Reading a Designed Interface with the Head-to-Tail Stopper, One Round at a Time

The target is a head-to-tail stopper, a protein of the kind found where a bacteriophage's head joins its tail; the chain used here may be only one domain of it. The binder is a 93-residue minibinder. All structures and binding effects described here are computed estimates, and only experiments could confirm them.

Target sequence: MIDEAVLPHLVDVLTAGTRTDRYGNEVEDWASPSRQSARAWMQQQTSAEETDQRNAQIGEWTLICNPVDVDGNPLAVTGASRVEWNSSTFEVAGPAGPAWSPEELHHYEVRLRVVEG

Starting binder sequence: MRLRLRYEDGEELTIRIDSLRRVGENRYRAPARVEDEDISVEMSVYVSDDGNRFLIFLRDRETGELYALLAEKDPDSNEIVLRAYSERLRRRR

Predicted complex (target, then binder):
Amino acid sequence: MIDEAVLPHLVDVLTAGTRTDRYGNEVEDWASPSRQSARAWMQQQTSAEETDQRNAQIGEWTLICNPVDVDGNPLAVTGASRVEWNSSTFEVAGPAGPAWSPEELHHYEVRLRVVEG
Amino acid sequence: MRLRLRYEDGEELTIRIDSLRRVGENRYRAPARVEDEDISVEMSVYVSDDGNRFLIFLRDRETGELYALLAEKDPDSNEIVLRAYSERLRRRR
């Protein structure tokens, strides 16, 4: 895990709840998502060609965080996760990219997209 | 090129950087050597939007151990100060 002292940002990672539909299946429920706070580095980046930076300001970010929240509970960042930071909401914009040490999962590096209203 | 990072007590960490490669906006990679510890690393750098803070990863090429550093440029002196770091890196001395 990354030493949390080097991660200056605090984010919330949101996971959909579940509900049972009329057929007995469990489905995602975003009415009351679960929320875990984590130390992180939030990096703005551009997915556009590098010559026009205006579209990148609203576009893509990289989240760097440990697989543990601030309370020490396990944290999984998946393609269904959402992130809130600095009064903005982000959705995962690609496969979660775990980074490994020789022994275990070390941390996440995850691409995010700002959710536009 | 040499990156000199200053601990709070004035001691210095020197990283010799070979061919620095831009891999994205505010994102760089390089093969490097931490001279004080004499370890060969792969270095990855994320630069904050204002250009003043750096998240630096150093992966030991032989062991795979990952060190993380948070560095900040002092606007008055242009020195780069380590705000936080993996203590194992310093303890190798």

The starting design lays several strands against the target. On strand 5, the binder's Tyr46 packs against the target's Trp41, Gln43 and Ile64 and hydrogen-bonds to its Glu109, while the backbone of Val47 hydrogen-bonds to Gln43. On strand 6, Arg53 rests on Pro8, Leu55 on Trp41, and Phe57 on Ile2 and Ile64, and the side chain of Arg59 hydrogen-bonds to the backbone of Trp100. Strands 7 and 8 complete the surface: Leu66 meets His106, Leu70 meets Val6, and Ala84 sits against Ala5 and Val6. Each round below replaces a few binder residues in the best design so far, called the parent.

What happens if the binder takes Gly24Glu + Glu25Pro + Glu87Ser, at the end of strand 3 and in two loops? The set is expected to enhance affinity, and it becomes the new parent. Gly24 has no steady contact with the target, whereas Glu24 packs on Gln45 and forms a salt bridge with Arg111. That pairing of opposite charges is a likely contributor. Residue 25 touches the target only lightly before and after, and residue 87 not at all, but the three replacements are not tested apart.

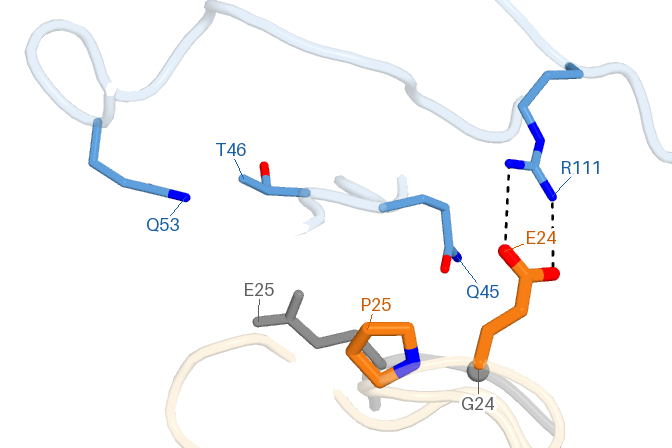
Close-up of Gly24Glu and Glu25Pro, with the old side chains in gray, the new ones in orange and the target's residues, including Gln45, Thr46 and Arg111, in blue. Dashes in these pictures mark polar contacts in a single prediction; the text goes by what most predictions agree on, which may be fewer bonds.

Can strand 3 give up its new charge while two other strands change, in Glu24Gly + Val47Ile + Tyr85Glu? This combination is expected to reduce affinity, so the parent stays. Gly24 loses both the packing on Gln45 and the salt bridge with the target's Arg111, which probably matters. Ile47 keeps the backbone hydrogen bond to Gln43, and residue 85 still only grazes Asp3 and Val6. Pro25 now packs on Thr46, without rescuing the design.

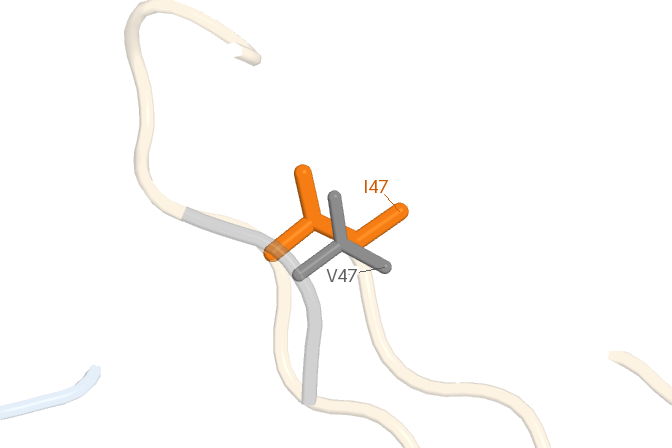
Close-up of Val47Ile, with no target residue close enough to be drawn.

How does the interface take Ser48Leu + Phe57Tyr, one in a loop and one in the middle of strand 6? The pair is expected to reduce affinity greatly, and the parent is kept. In the parent, Ser48 packs on the target's Trp41, and Phe57 lies against Ile2, Ile64 and His107. With both replacements the model no longer places the binder reliably, so there are no new contacts to read. Tyrosine adds a polar hydroxyl to a ring that sits among greasy residues, which may be part of the trouble.

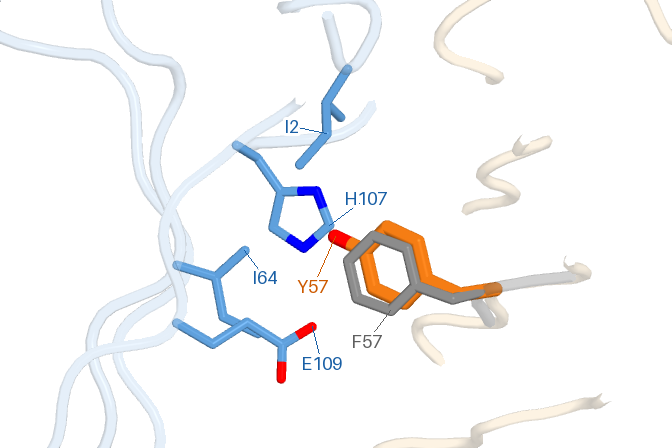
Close-up of Phe57Tyr, the variant laid onto the parent's pose, near the target's Ile2, Ile64, His107 and Glu109.

What if two tyrosines go at once, in Tyr46His + Tyr85Asp? Affinity is expected to be reduced greatly, and the parent stands. Tyr46 is a busy residue: it packs on the target's Trp41, Gln43, Thr62 and Ile64 and hydrogen-bonds to Glu109. Tyr85 only brushes Asp3 and Val6. The altered complex has no dependable predicted arrangement. Histidine is smaller and more polar than tyrosine, so it probably covers Trp41 and Ile64 less well.

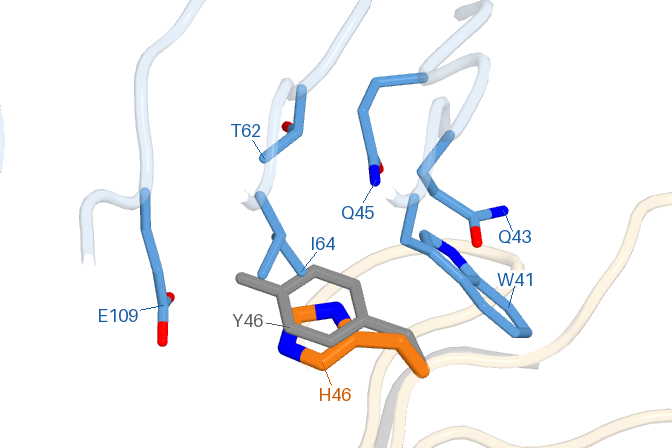
Close-up of Tyr46His, the variant laid onto the parent's pose, near the target's Trp41, Gln43, Ile64 and Glu109.

Could strand 6 be rebuilt with Leu55Trp + Phe57Ser + Arg59Phe? The predicted answer is a large reduction in affinity, and the parent is unchanged. Three neighbouring contacts are at stake: Leu55 on the target's Trp41 and Ile64, Phe57 on Ile2, Ile64 and His107, and the Arg59 side chain's hydrogen bond to the backbone of Trp100. The model finds no trustworthy position for the variant. Serine is small and polar, so it is unlikely to replace the greasy cover of Phe57, though the other two changes may also do harm.

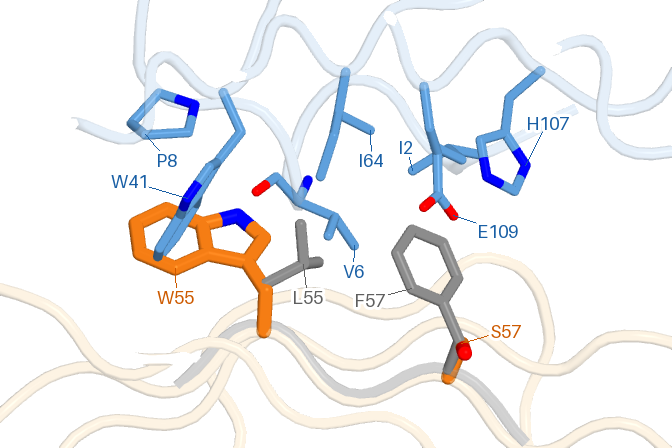
Close-up of Leu55Trp and Phe57Ser, the variant laid onto the parent's pose, near the target's Ile2, Trp41, Ile64 and His107.

Does a larger residue beside a smaller one suit the area around Val6, as in Leu70Phe + Ala84Gly? This round is expected to reduce affinity greatly, and the parent carries on. In the parent, Leu70 on strand 7 packs on the target's Val6, and Ala84 on strand 8 packs on Ala5 and Val6. The binding pose becomes uncertain once both change. One side chain grows and the other disappears, so the fit against this small greasy patch may suffer, but the two effects cannot be separated.

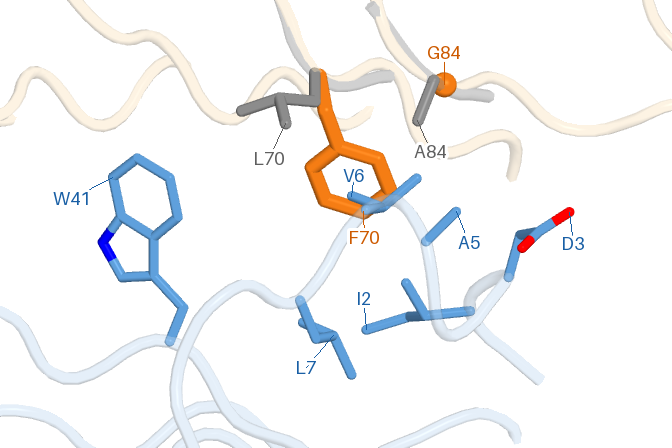
Close-up of Leu70Phe and Ala84Gly, the variant laid onto the parent's pose, near the target's Ile2, Ala5, Val6 and Trp41.

What do the polar replacements Asn26Ser + Arg27Asn + Glu65Asp do? Predicted affinity is about the same, so the parent is retained. Ser26 gains packing on the target's Gln43, a side-chain hydrogen bond to the backbone of Gln44 and a backbone hydrogen bond to Gln45, and Pro25 now packs on Gln45. Against that, Asn27 loses the salt bridge that Arg27 makes with Glu109. Residue 65 touches Pro102 lightly either way. The gains and the lost charge pair may roughly cancel.

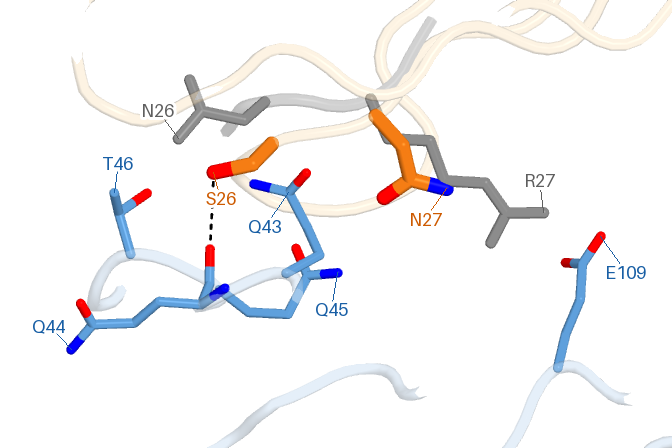
Close-up of Asn26Ser and Arg27Asn, near the target's Gln43, Gln44, Gln45 and Glu109.

Can the binder's arginines on strand 6 be spared, along with a leucine on strand 7, in Arg53Ile + Arg59Trp + Leu66Thr? The trio is expected to reduce affinity greatly, and the parent remains. Arg53 packs on the target's Pro8, Arg59 hydrogen-bonds through its side chain to the backbone of Trp100, and Leu66 packs on His106 and His107 while its backbone hydrogen-bonds to His106. None of these can be traced in the variant, whose placement is unreliable. Losing the long, charged side chain of Arg59 is one plausible cause among three.

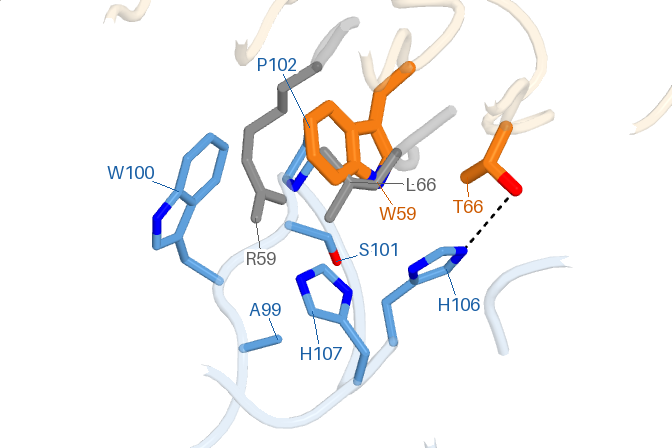
Close-up of Arg59Trp and Leu66Thr, near the target's Trp100, Ser101, His106 and His107.

What follows from Val47Pro + Leu55Arg + Leu70Glu, which puts a proline and two charges into the strands? Affinity is expected to be reduced greatly, and the parent holds its place. The parent's Val47 makes a backbone hydrogen bond to the target's Gln43, Leu55 packs on Trp41 and Ile64, and Leu70 packs on Val6. The model cannot settle on a pose for the new version. Charged side chains are generally costly to press against greasy ones, which may explain much of the loss.

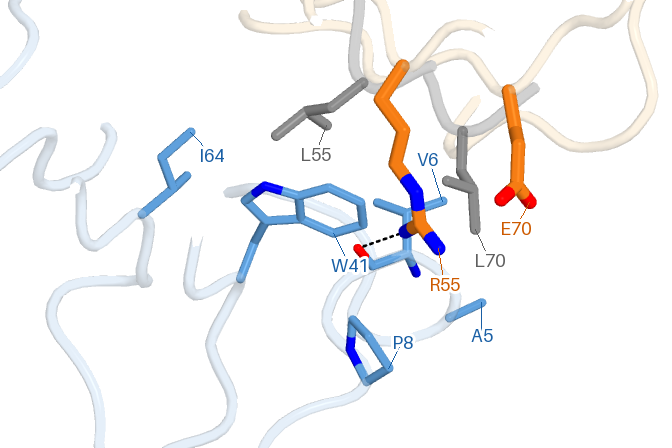
Close-up of Leu55Arg and Leu70Glu, near the target's Val6, Pro8, Trp41 and Ile64.

Would a broader side chain on strand 6 help, in Leu55Phe + Ala84Thr? The pair is expected to reduce affinity, and the parent is not replaced. Phe55 reaches more of the target than Leu55 does, adding Ile2, Val6 and Leu7 to Trp41 and Ile64, and Arg53 now packs on Trp41 too. Yet Tyr46 loses its packing on Trp41, and Thr84 has no steady contact where Ala84 packs on Ala5 and Val6. The new contacts perhaps come at the expense of established ones.

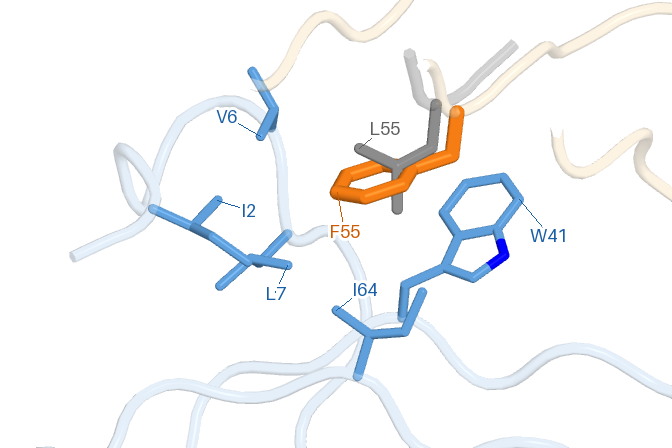
Close-up of Leu55Phe, near the target's Ile2, Val6, Leu7, Trp41 and Ile64.

How do three separated changes, Arg27Trp + Leu66Phe + Leu70Ala, combine? They are expected to reduce affinity greatly, leaving the parent in place. The parent has a salt bridge from Arg27 to the target's Glu109, Leu66 against His106 and His107, and Leu70 on Val6. No dependable pose survives the round. Alanine is much smaller than leucine, so weaker cover over Val6 may contribute, though the other two replacements share the blame to an unknown degree.

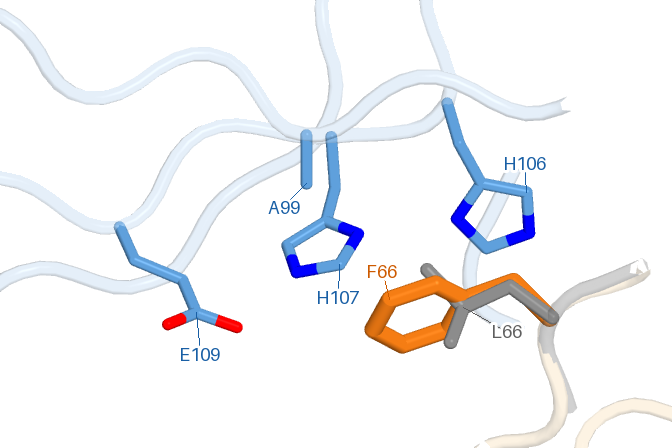
Close-up of Leu66Phe, near the target's Ala99, His106, His107 and Glu109.

What if tyrosines enter strand 6 and a proline enters strand 8, as Phe54Tyr + Arg59Tyr + Ala84Pro? This, too, is expected to reduce affinity greatly, and the parent stays. Here the new contacts can be read. Tyr59 merely grazes the target's Trp100, Ser101 and Pro102, without the hydrogen bond that Arg59 makes to the backbone of Trp100. Pro84 keeps only a light touch on Val6, and Tyr54 loses a faint one on Trp41. Tyr85 gains packing on Ala5, which probably cannot offset so many weakened contacts.

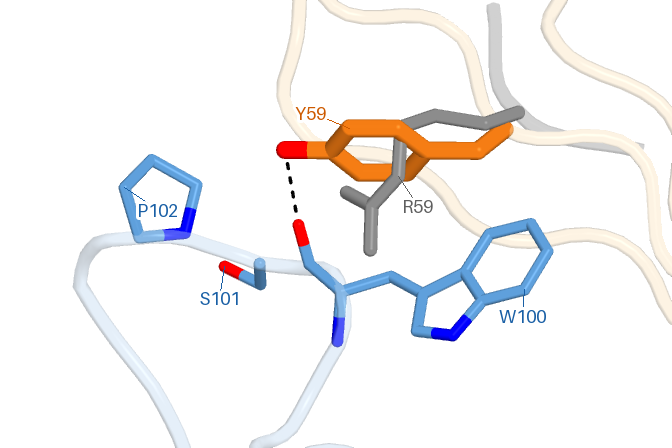
Close-up of Arg59Tyr, near the target's Trp100, Ser101 and Pro102.

Can Glu24Gln + Tyr46Asp + Leu55Met keep the binder in place? Affinity is expected to be reduced greatly, so the parent is kept. At stake are the salt bridge from Glu24 to the target's Arg111, the broad packing of Tyr46 and its hydrogen bond to Glu109, and the cover Leu55 gives Trp41 and Ile64. The predicted placement is no longer reliable. Asp46 would bring a negative charge towards the target's own negative Glu109, a likely source of repulsion, but the round does not isolate it.

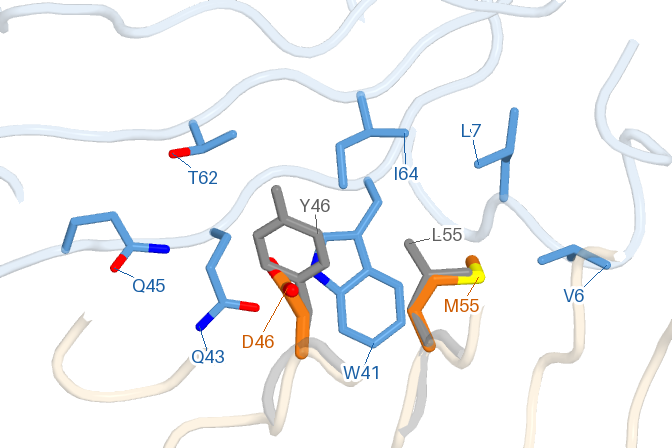
Close-up of Tyr46Asp and Leu55Met, the variant laid onto the parent's pose, near the target's Trp41, Gln43, Ile64 and Glu109.

Is there slack in the greasy core, so that Phe57Ala + Leu69Val is tolerated? The pair is expected to reduce affinity greatly, and the parent is unchanged. Phe57 packs on the target's Ile2, Ile64 and His107, while Leu69 only skims Val6. With both trimmed, the model loses its hold on the pose. Alanine is far too small to cover what a phenylalanine covers, which makes residue 57 the likelier culprit.

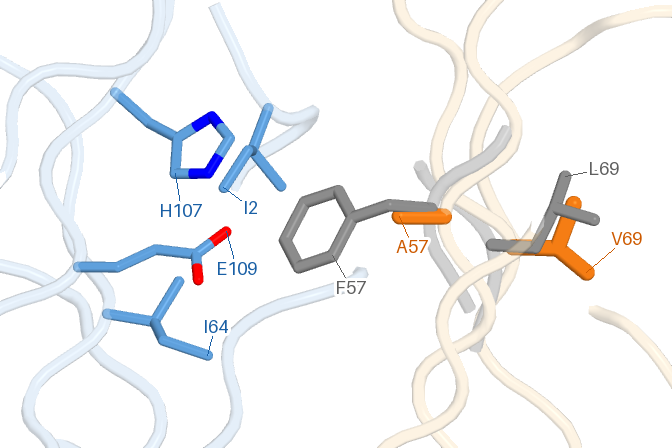
Close-up of Phe57Ala, the variant laid onto the parent's pose, near the target's Ile2, Ile64, His107 and Glu109.

What if strand 5 loses a hydroxyl and the nearby loop loses a charge, in Tyr46Phe + Asp49Leu? The pair is expected to enhance affinity and becomes the new parent. Phe46 gives up the hydrogen bond to the target's Glu109 and the packing on Thr62, but keeps Trp41, Gln43 and Ile64. Leu49 packs on Gln44, which Asp49 only grazes, and Pro25 now packs on Thr46. Less polar side chains may suit this surface better, though the share of each is unknown.

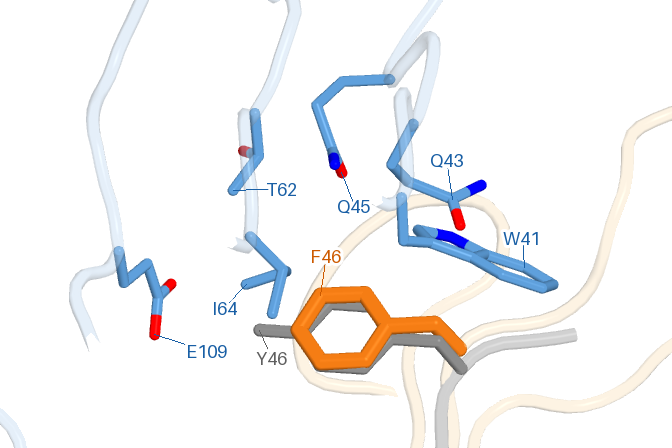
Close-up of Tyr46Phe, near the target's Trp41, Gln43, Thr62, Ile64 and Glu109.

Do Ser48Gln + Val81Phe + Ser86Asp, mostly away from the main contacts, change anything? They are expected to enhance affinity, and the binder carries them forward as the new parent. Gln48 packs on the target's Trp41, just as Ser48 does. Residue 81 has no steady contact before or after, and Asp86 loses only the faint touch that Ser86 has on Asp3. The contacts do not explain the gain.

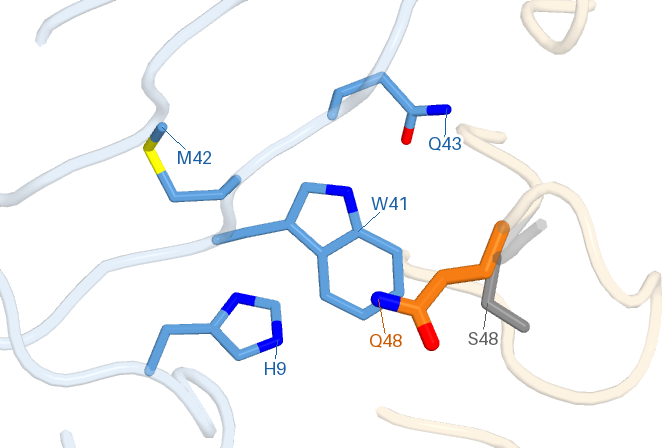
Close-up of Ser48Gln, near the target's His9, Trp41, Met42 and Gln43.

How does the parent respond to Pro25Ser + Ala68Met, in a loop and on strand 7? The two are expected to reduce affinity greatly, and the parent remains the best design. Ser25 only brushes the target's Thr46 and Ser47, where Pro25 packs on Thr46. Met68 adds Val6 to the contact Ala68 has with Ile2, Asn26 gains a side-chain hydrogen bond to the backbone of Gln44, and Phe46 packs on Glu109. Meanwhile, Phe46 loses Trp41, Leu49 loses Gln44 and Arg53 loses Pro8. The bulkier methionine may disturb the fit, but serine could matter as well.

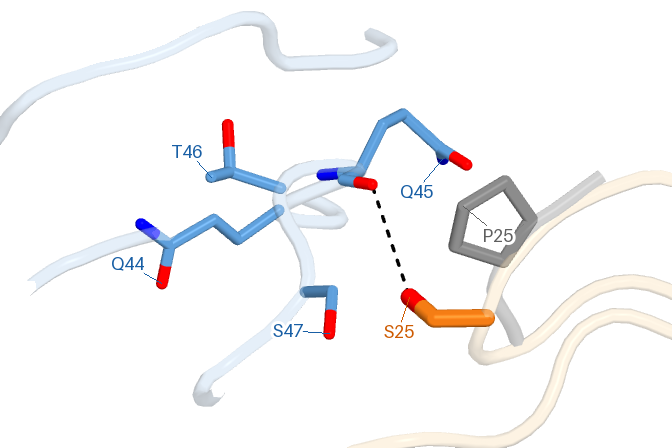
Close-up of Pro25Ser, near the target's Gln44, Gln45, Thr46 and Ser47.

The best design therefore combines Gly24Glu, Glu25Pro, Tyr46Phe, Ser48Gln, Asp49Leu, Val81Phe, Ser86Asp and Glu87Ser, and its affinity is predicted to be far better than that of the starting design.

Final binder sequence: MRLRLRYEDGEELTIRIDSLRRVEPNRYRAPARVEDEDISVEMSVFVQLDGNRFLIFLRDRETGELYALLAEKDPDSNEIFLRAYDSRLRRRR

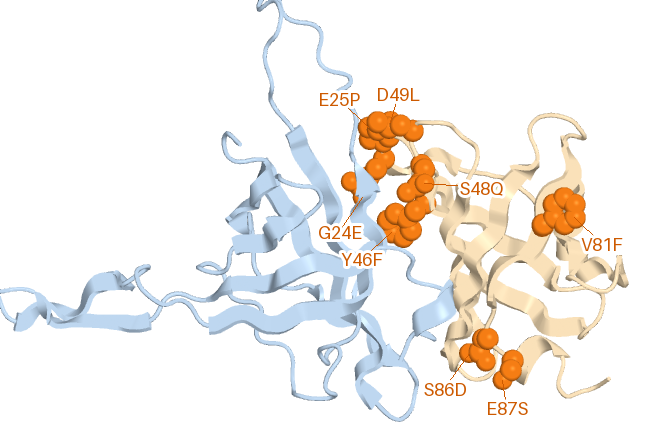
The whole final complex, with the target in pale blue, the binder in pale orange and the side chains that differ from the start as orange spheres.

What does this target want from a binder? The predictions favor a greasy centre on strands 5 and 6: Phe46 against the target's Trp41, Gln43 and Ile64, Leu55 against Trp41 and Ile64, and Phe57 against Ile2, Ile64 and His107. At 46, phenylalanine appears in a gain, while histidine and aspartate appear in large losses. At 57, tyrosine, serine and alanine all accompany large losses. At 55, nothing tried improves on leucine, not even a phenylalanine that touches more of the target.

Beside this centre, the predictions favor close-fitting residues: Leu70 and the small Ala84 near Val6, Leu66 at His106, and probably the small Ala68 at Ile2. Around the rim they favor Glu24 facing Arg111, and Arg59 reaching the backbone of Trp100. Arg27 pairs with Glu109, but that salt bridge looks replaceable, since predicted affinity holds steady when it is lost and other contacts form. Pro25 and Leu49 seem to suit the stretch from Gln44 to Thr46.

The things to avoid are charges or small polar groups in the greasy centre, a negative charge near Glu109, and extra bulk bought by giving up existing contacts. Nearly all of these replacements were modelled in company, so each lesson about a single position is a well-supported guess rather than a proven rule.